Fitting a nanobody to the helical face of Cmr5

How does a binder cover greasy and aromatic side chains when charged ones lie right beside them? Burying the first kind is generally favorable, while the second kind needs either water or a polar partner. This is the problem posed by a mostly helical site on the target, the bacterial CRISPR type III-B protein Cmr5. All structures and binding effects described here are computed, and none has been measured.

Target sequence: MQTQDQKRAKDAYDKVKELSPDRQSKFKTLALKFPSMVLQCGVLQGLAFQQKENKGIFSELDDWLCNKSDLAWGGIQRKNIVDRLCDKKMDISRYRLITREAVAYGTWLKRAAEVLLREVRTEN

Starting nanobody: EVQLVESGGGLVQAGGSLRLSCAASGSILSDDIIGWYRQAPGKQRVVVASIIVGGLTYYSNSVKGRFTISRDNAKNTVYLQMNSLKPEDTAVYYCWLLRNGRGDYWGQGTQVTVSS

A model of the two together, with the target as the first chain:
């Protein structure tokens, strides 16, 4: 039996394992920062920042939150996570659940990068 | 916090097997990542194998199919079974643990030498 945390970990490891070399440095840099970015600035601002970063972590975050997590989306579908968070049907309870899920999954992306990309130099 | 002590290294002929052990002091938490790195002379440390939460395992491509990582929670010990050893496997092998919010813990390393 797999817990949600086991599912997050497996998905993050699989995605980081398959990163093309040209994505590794920026992916690592942004993955290391993302959980604290959400905690400091909120999930919408954290994800919107990531969305603007080519070759970053946005597509992995978007895929997990929209397609692979157990979050219920109801009538908010067929758009990326940032657009979903801005939808007029979004409510505070769902927003809080998405925030916790983004931090939980993002923490596993960070940890997978720390393990699999250890010797990759970060950008700044 | 956590101390890691490796054992089981040594000299072995190519094609042979070794089993490394890593005894952990203190508790291994359910979300700890624990495993093995190796460092060949003059090279950087690279991950060999790890166990993630729930017993999920990861192997580098160079060892997949030959090495098996396992864990005995009752003994607080992690093992690396190394089969079909090659001279390229010669390295210092480090037991390693990553704890969320705390960072890395490393053992002192155990030498594995594979002669041709």
């Amino acid at each position: 039996m797999q817990t949600q945390d086991q599912k997050r970990a497996k998905d993050a490891y699989d995605k980081v394992k398959e990163l093309s070399p040209d994505r590794q440095s920026k992916f690592k840099t942004l993955a290391l920062k993302f959980p604290s970015m959400v905690l400091q600035c909120g999930v919408l601002q954290g994800l919107a920042f990531q969305q603007k970063e080519n070759k970053g972590i946005f597509s992995e975050l978007d895929d997990w939150l929209c397609n692979k997590s157990d979050l219920a989306w109801g009538g908010i579908q067929r758009k990326n996570i940032v657009d979903r968070l801005c939808d007029k049907k979004m409510d505070i309870s769902r927003y809080r659940l998405i925030t916790r899920e983004a931090v939980a999954y993002g923490t596993w992306l960070k940890r997978a990068a720390e393990v699999l990309l250890r010797e990759v130099r970060t950008e700044n | 916090e956590v101390q890691l002590v490796e054992s089981g290294g040594g000299l072995v002929q190519a094609g042979g097997s070794l089993r490394l052990s890593c005894a952990a002091s203190g508790s291994i938490l359910s979300d700890d990542i624990i495993g093995w790195y190796r460092q060949a002379p003059g090279k950087q440390r690279v991950v060999v194998a790890s166990i993630i939460v729930g017993g999920l395992t990861y192997y580098s491509n160079s060892v997949k199919g030959r090495f098996t990582i396992s864990r005995d929670n009752a003994k607080n010990t992690v093992y690396l079974q190394m089969n079909s050893l090659k001279p390229e496997d010669t390295a210092v092998y480090y037991c390693w643990l990553l704890r969320n919010g705390r960072g890395d813990y490393w053992g002192q390393g155990t030498q594995v030498t594979v002669s041709s």

Numbering runs sequentially along each chain, without an antibody scheme. At the outset, the nanobody's CDR2 lies against target Gln6, Tyr13 and Trp108, CDR1 and CDR3 meet near target Arg111, and the framework reaches target Val115 and Arg118. Each candidate is made from the best design so far, called the template, and compared with it.

What does G54P do, placing proline where a CDR2 glycine only grazes target Gln6?

Result: Predicted binding is essentially unchanged, and the template stays. The proline's backbone hydrogen-bonds to Gln6 and binder Leu56 meets target Ala9, but these contacts bring no evident benefit.

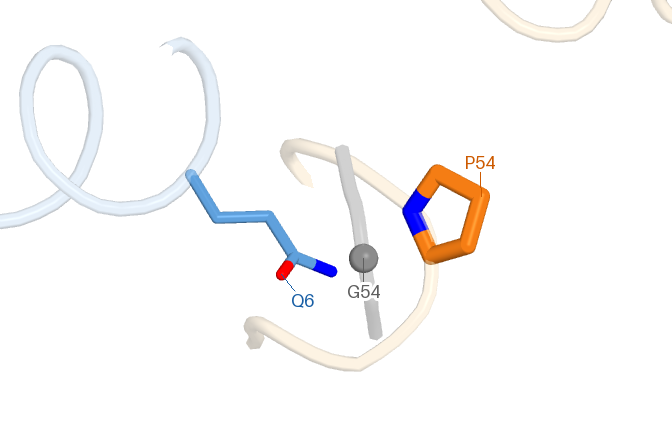
G54P beside target Gln6, with the old side chain in gray, the new one in orange and target residues in blue. Dashes in these pictures mark polar contacts in a single prediction; a bond that most other predictions lack is treated as absent in the text.

Binder Ser50, in CDR2, makes glancing contact with target Tyr13. How does S50K fare?

Result: The candidate comes out far behind in the prediction and has no reliable pose. A long, charged side chain may be hard to accommodate beside the tyrosine ring.

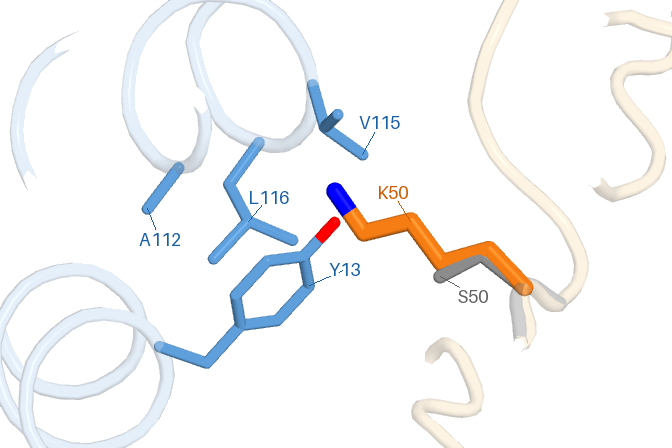
S50K laid onto the template's pose, with target Tyr13, Ala112, Val115 and Leu116.

And S50L, which replaces the same serine near target Tyr13 with a hydrophobic residue?

Result: Predicted binding is weaker, and the pose is again uncertain. Since both larger residues lose ground, space may be limited here.

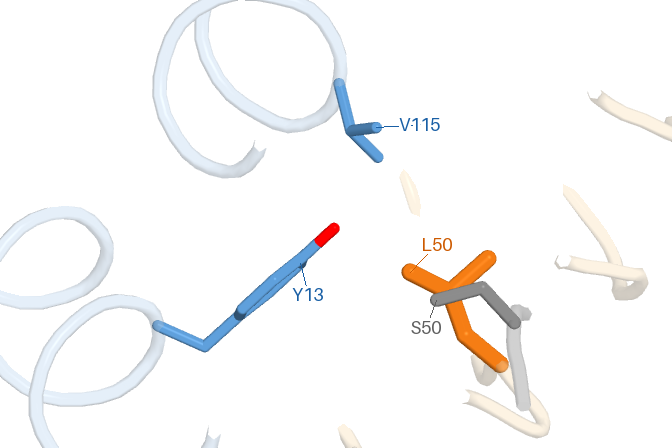
S50L with target Tyr13 and Val115.

In CDR1, Ile33 rests against target Trp108, Arg111 and Val115. What follows from I33W?

Result: The mutation is expected to reduce affinity sharply. No dependable pose emerges, but an indole is plausibly too large for the space isoleucine occupies.

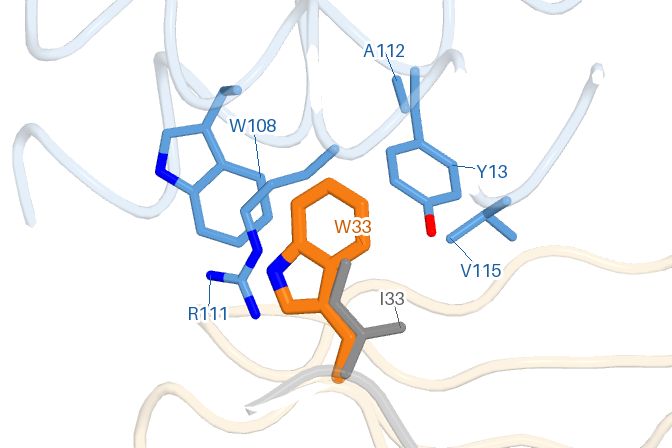
I33W overlaid on the template's pose, among target Tyr13, Trp108, Arg111 and Val115.

Leu98 of CDR3 touches target Glu114, and its backbone hydrogen-bonds to target Arg111. What is the effect of L98F?

Result: Predicted binding is much weaker, and the nanobody cannot be placed with confidence. A rigid, nonpolar ring may suit these charged neighbors poorly.

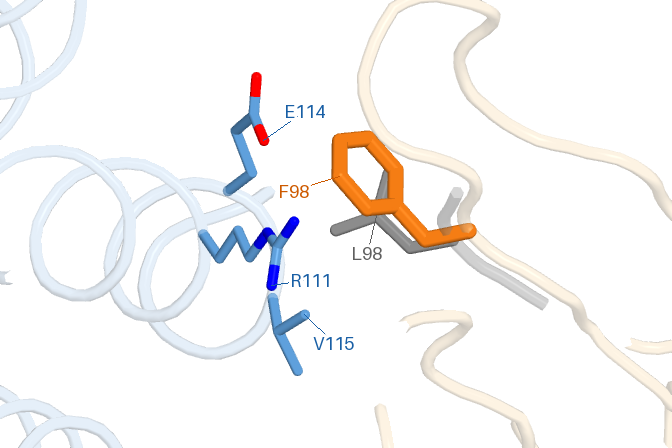
L98F with target Arg111, Glu114 and Val115.

What about G54D/L98Y, changing both the glycine near target Gln6 and the leucine against target Glu114?

Result: This candidate falls behind in the prediction, with no trustworthy contacts to read. A ring at binder position 98 may again be unwelcome, though the aspartate could also contribute.

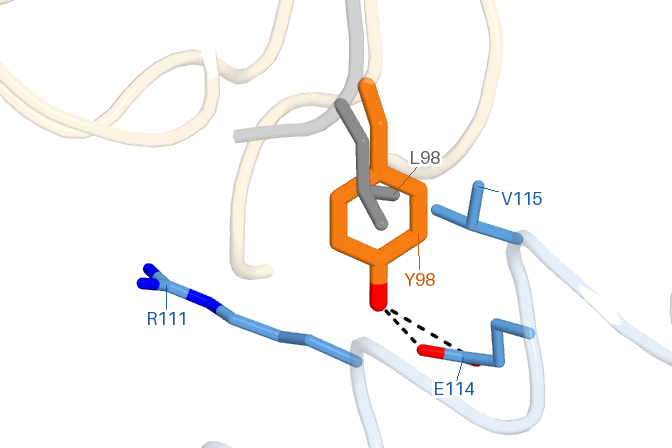
L98Y with target Arg111, Glu114 and Val115.

Val53 of CDR2 lies against target Gln6 and Trp108. What happens with V53S?

Result: The change is expected to reduce affinity, and it leaves the pose unresolved. Small, polar serine probably covers the target's tryptophan less well than valine does.

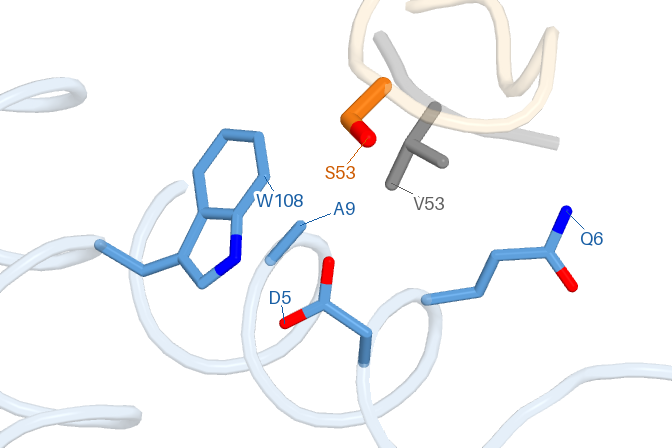
V53S with target Asp5, Gln6, Ala9 and Trp108.

V53Q/D104W replaces that valine along with CDR3's Asp104, which forms a salt bridge with target Arg118. How does the pair compare?

Result: It comes out far behind in the prediction, without a settled pose. Giving up a hydrophobic contact and a charge pair could both be costly, and their shares cannot be separated.

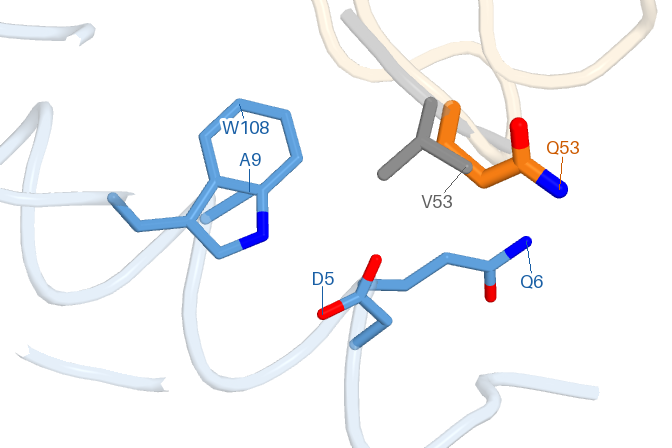
V53Q laid onto the template's pose, with target Asp5, Gln6, Ala9 and Trp108.

What if L98N puts a small amide in place of the leucine beside target Arg111 and Glu114?

Result: Predicted binding is stronger, and this candidate becomes the template. Binder Asn98 keeps the backbone hydrogen bond to Arg111 and adds another to the same arginine, against which binder Asn100 now settles. A compact polar group seems to match this charged patch better than leucine or a ring.

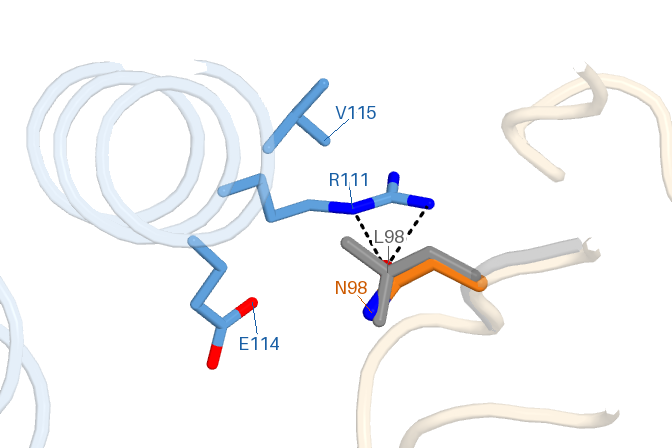
L98N with target Arg111, Glu114 and Val115.

D104N keeps the shape of the aspartate paired with target Arg118 but makes it neutral. What does that do?

Result: A large reduction in affinity is expected. The asparagine has no lasting contact with the target, binder Tyr37 loses its hydrogen bond to Arg118, and binder Arg45 now lies near that like-charged arginine. The negative charge appears to hold this corner of the interface together.

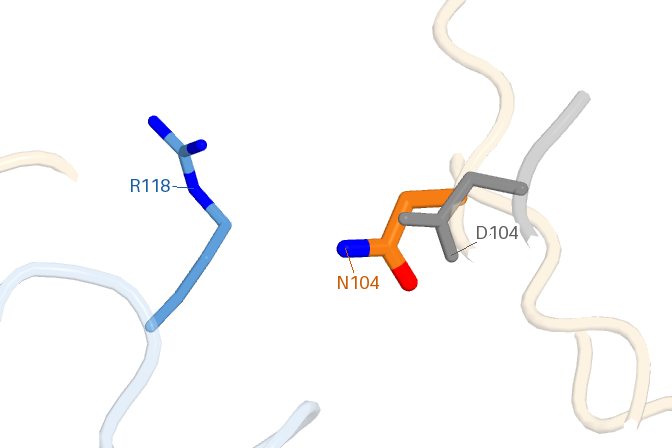
D104N beside target Arg118.

In the current template, binder Ile33 touches target Trp108 and Arg111. How does I33V, one carbon shorter, perform?

Result: It comes out behind in the prediction. Valine retains Trp108 but no longer reaches Arg111. Elsewhere, binder Tyr58 trades contact with target Leu116 for a hydrogen bond to target Asp14, and binder Gly54 loses a backbone hydrogen bond to target Gln6. Together with I33W, this suggests a narrow tolerance for size.

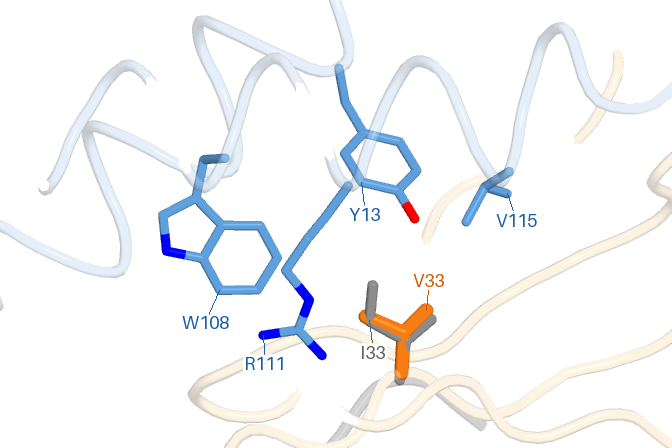
I33V with target Tyr13, Trp108, Arg111 and Val115.

Asp32 of CDR1 only brushes target Arg111. What comes of D32M?

Result: Predicted binding is far weaker, and no reliable pose is found. So slight a contact does not explain the loss, although the aspartate might support the loop's shape or offset nearby positive charge.

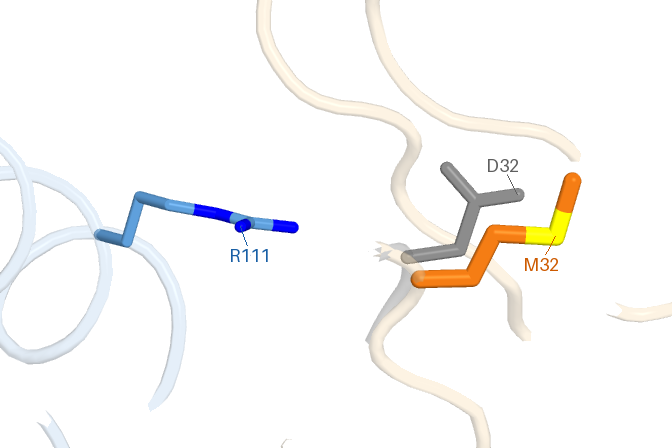
D32M beside target Arg111.

Ile52 of CDR2 sits against target Ala9 and Tyr13. What does I52W change?

Result: The candidate comes out far ahead in the prediction and is the new template, carrying L98N with it. Tryptophan keeps both contacts and extends to target Trp108, Ala112 and Val115. Binder Asn98 gains a hydrogen bond to target Glu114, while binder Tyr58 leaves target Lys17 and Leu116. The broad indole probably fills a hydrophobic hollow between two helical stretches.

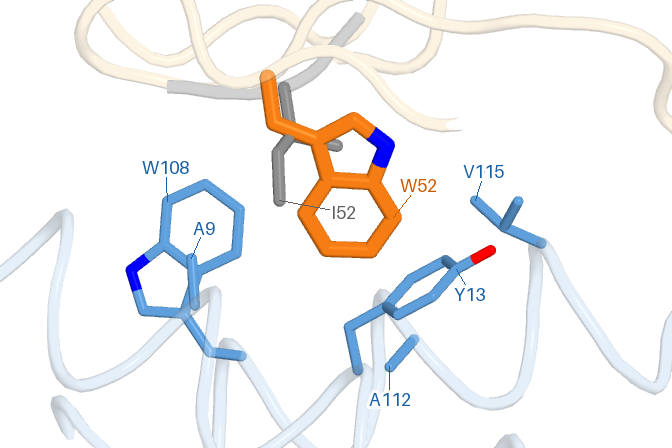
I52W among target Ala9, Tyr13, Trp108, Ala112 and Val115.

Binder Val53 now touches target Asp5, Gln6 and Trp108, while CDR3's Arg102 has no persistent partner on the target. Where does V53I/R102S land?

Result: The pair is expected to enhance affinity, and both mutations join the template. Isoleucine meets the same residues as valine, and binder Leu56 picks up target Lys10. Snugger packing could help, as could less positive charge facing an arginine-bearing site, but neither mutation is tested alone.

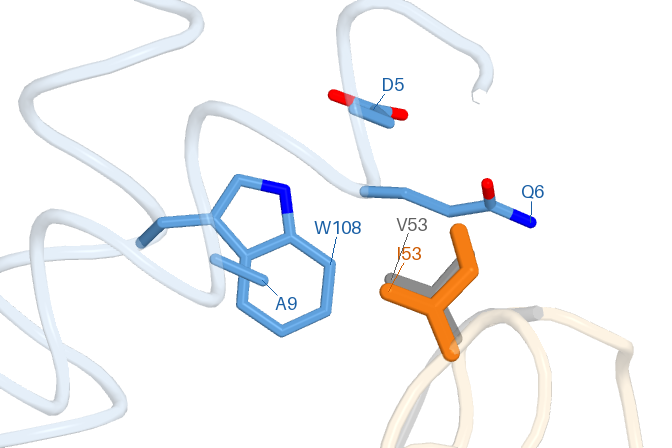
V53I with target Asp5, Gln6, Ala9 and Trp108.

What happens when I53M/G54P alters that isoleucine on target Asp5, Gln6 and Trp108, plus the adjacent glycine that skims Gln6?

Result: Predicted binding is much weaker. Methionine keeps the same partners, the proline's backbone hydrogen-bonds to Gln6, and binder Trp52 and Leu56 gain contacts. However, binder Asp31 loses target Trp108, and framework Tyr37 and Val47 both let go of target Val115. The nanobody may tilt toward CDR2 at the framework's expense. G54P alone makes little difference in the starting design, which hints at the methionine or the combination.

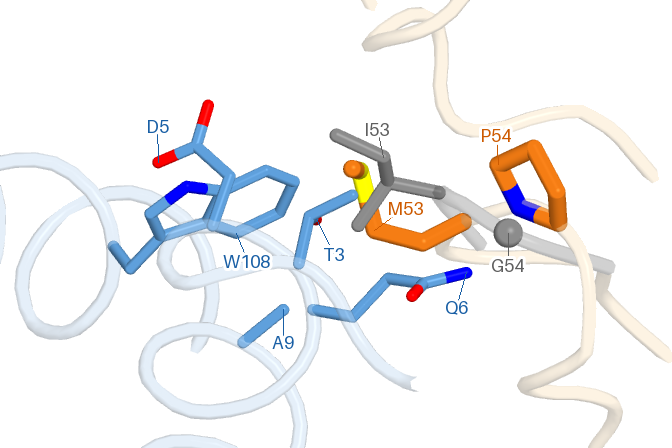
I53M/G54P with target Thr3, Asp5, Gln6, Ala9 and Trp108.

Binder Trp52 spans target Ala9, Tyr13, Trp108, Ala112 and Val115. What does the reversal W52I do in this template?

Result: It is expected to reduce affinity, so tryptophan stays. Isoleucine reaches only Ala9 and Tyr13, binder Asp31 parts from Trp108, and binder Asn98 loses its bond to target Glu114. New contacts from binder Val47 and Ser50 apparently do not compensate, supporting the idea that this spot rewards a broad side chain.

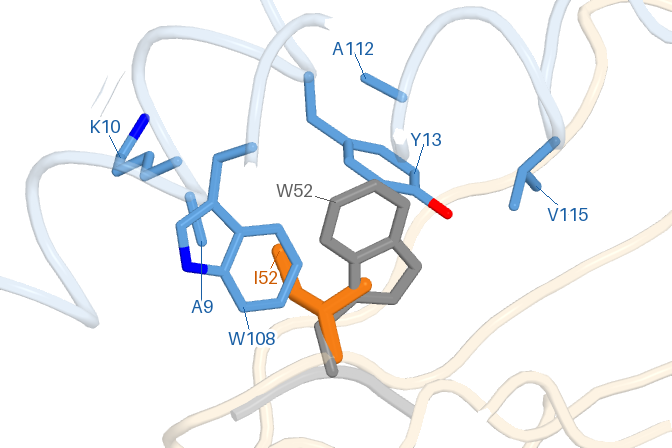
W52I among target Ala9, Tyr13, Trp108, Ala112 and Val115.

I33F/Y58F replaces the isoleucine on target Trp108 and Arg111 and the CDR2 tyrosine on target Tyr13. How does it fare?

Result: The prediction puts it far behind, with its placement uncertain. Crowding at binder position 33 would agree with I33W, but the missing tyrosine hydroxyl may matter too.

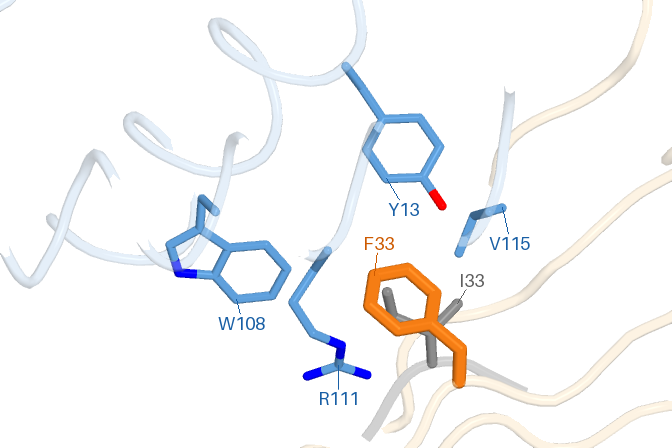
I33F with target Tyr13, Trp108, Arg111 and Val115.

The best design overall carries I52W/V53I/L98N/R102S. Its predicted binding is far stronger than that of the starting nanobody, and its interface is modelled with confidence.

Final sequence: EVQLVESGGGLVQAGGSLRLSCAASGSILSDDIIGWYRQAPGKQRVVVASIWIGGLTYYSNSVKGRFTISRDNAKNTVYLQMNSLKPEDTAVYYCWLNRNGSGDYWGQGTQVTVSS

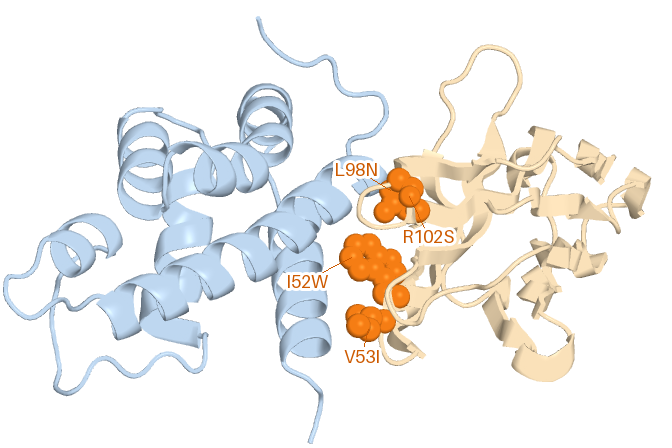
The final complex, with the target in pale blue, the binder in pale orange and the side chains that differ from the start as orange spheres.

What, then, does this target want from a binder? The predictions favor a hydrophobic center with carefully sized side chains. Tryptophan at binder position 52 spans the surface from target Ala9 to Val115, and isoleucine at 33 covers target Trp108 and Arg111. A branched hydrophobic residue suits position 53, although the advantage of isoleucine over valine is seen only together with serine at 102.

Around that center, the predictions favor polar partners for the target's charges: asparagine at binder position 98 for Arg111 and Glu114, and aspartate at 104 for Arg118. The modelled interface also retains the backbone bond from binder Asp31 to target Arg111, and binder Tyr37, Val47, Trp96 and Trp106 around target Val115 and Arg118.

On the binder, the predictions argue against rings at 33 or 98, shorter side chains at 33 or 52, lysine or leucine at 50, serine at 53, methionine at 53 paired with proline at 54, and giving up the aspartate at 32 or 104.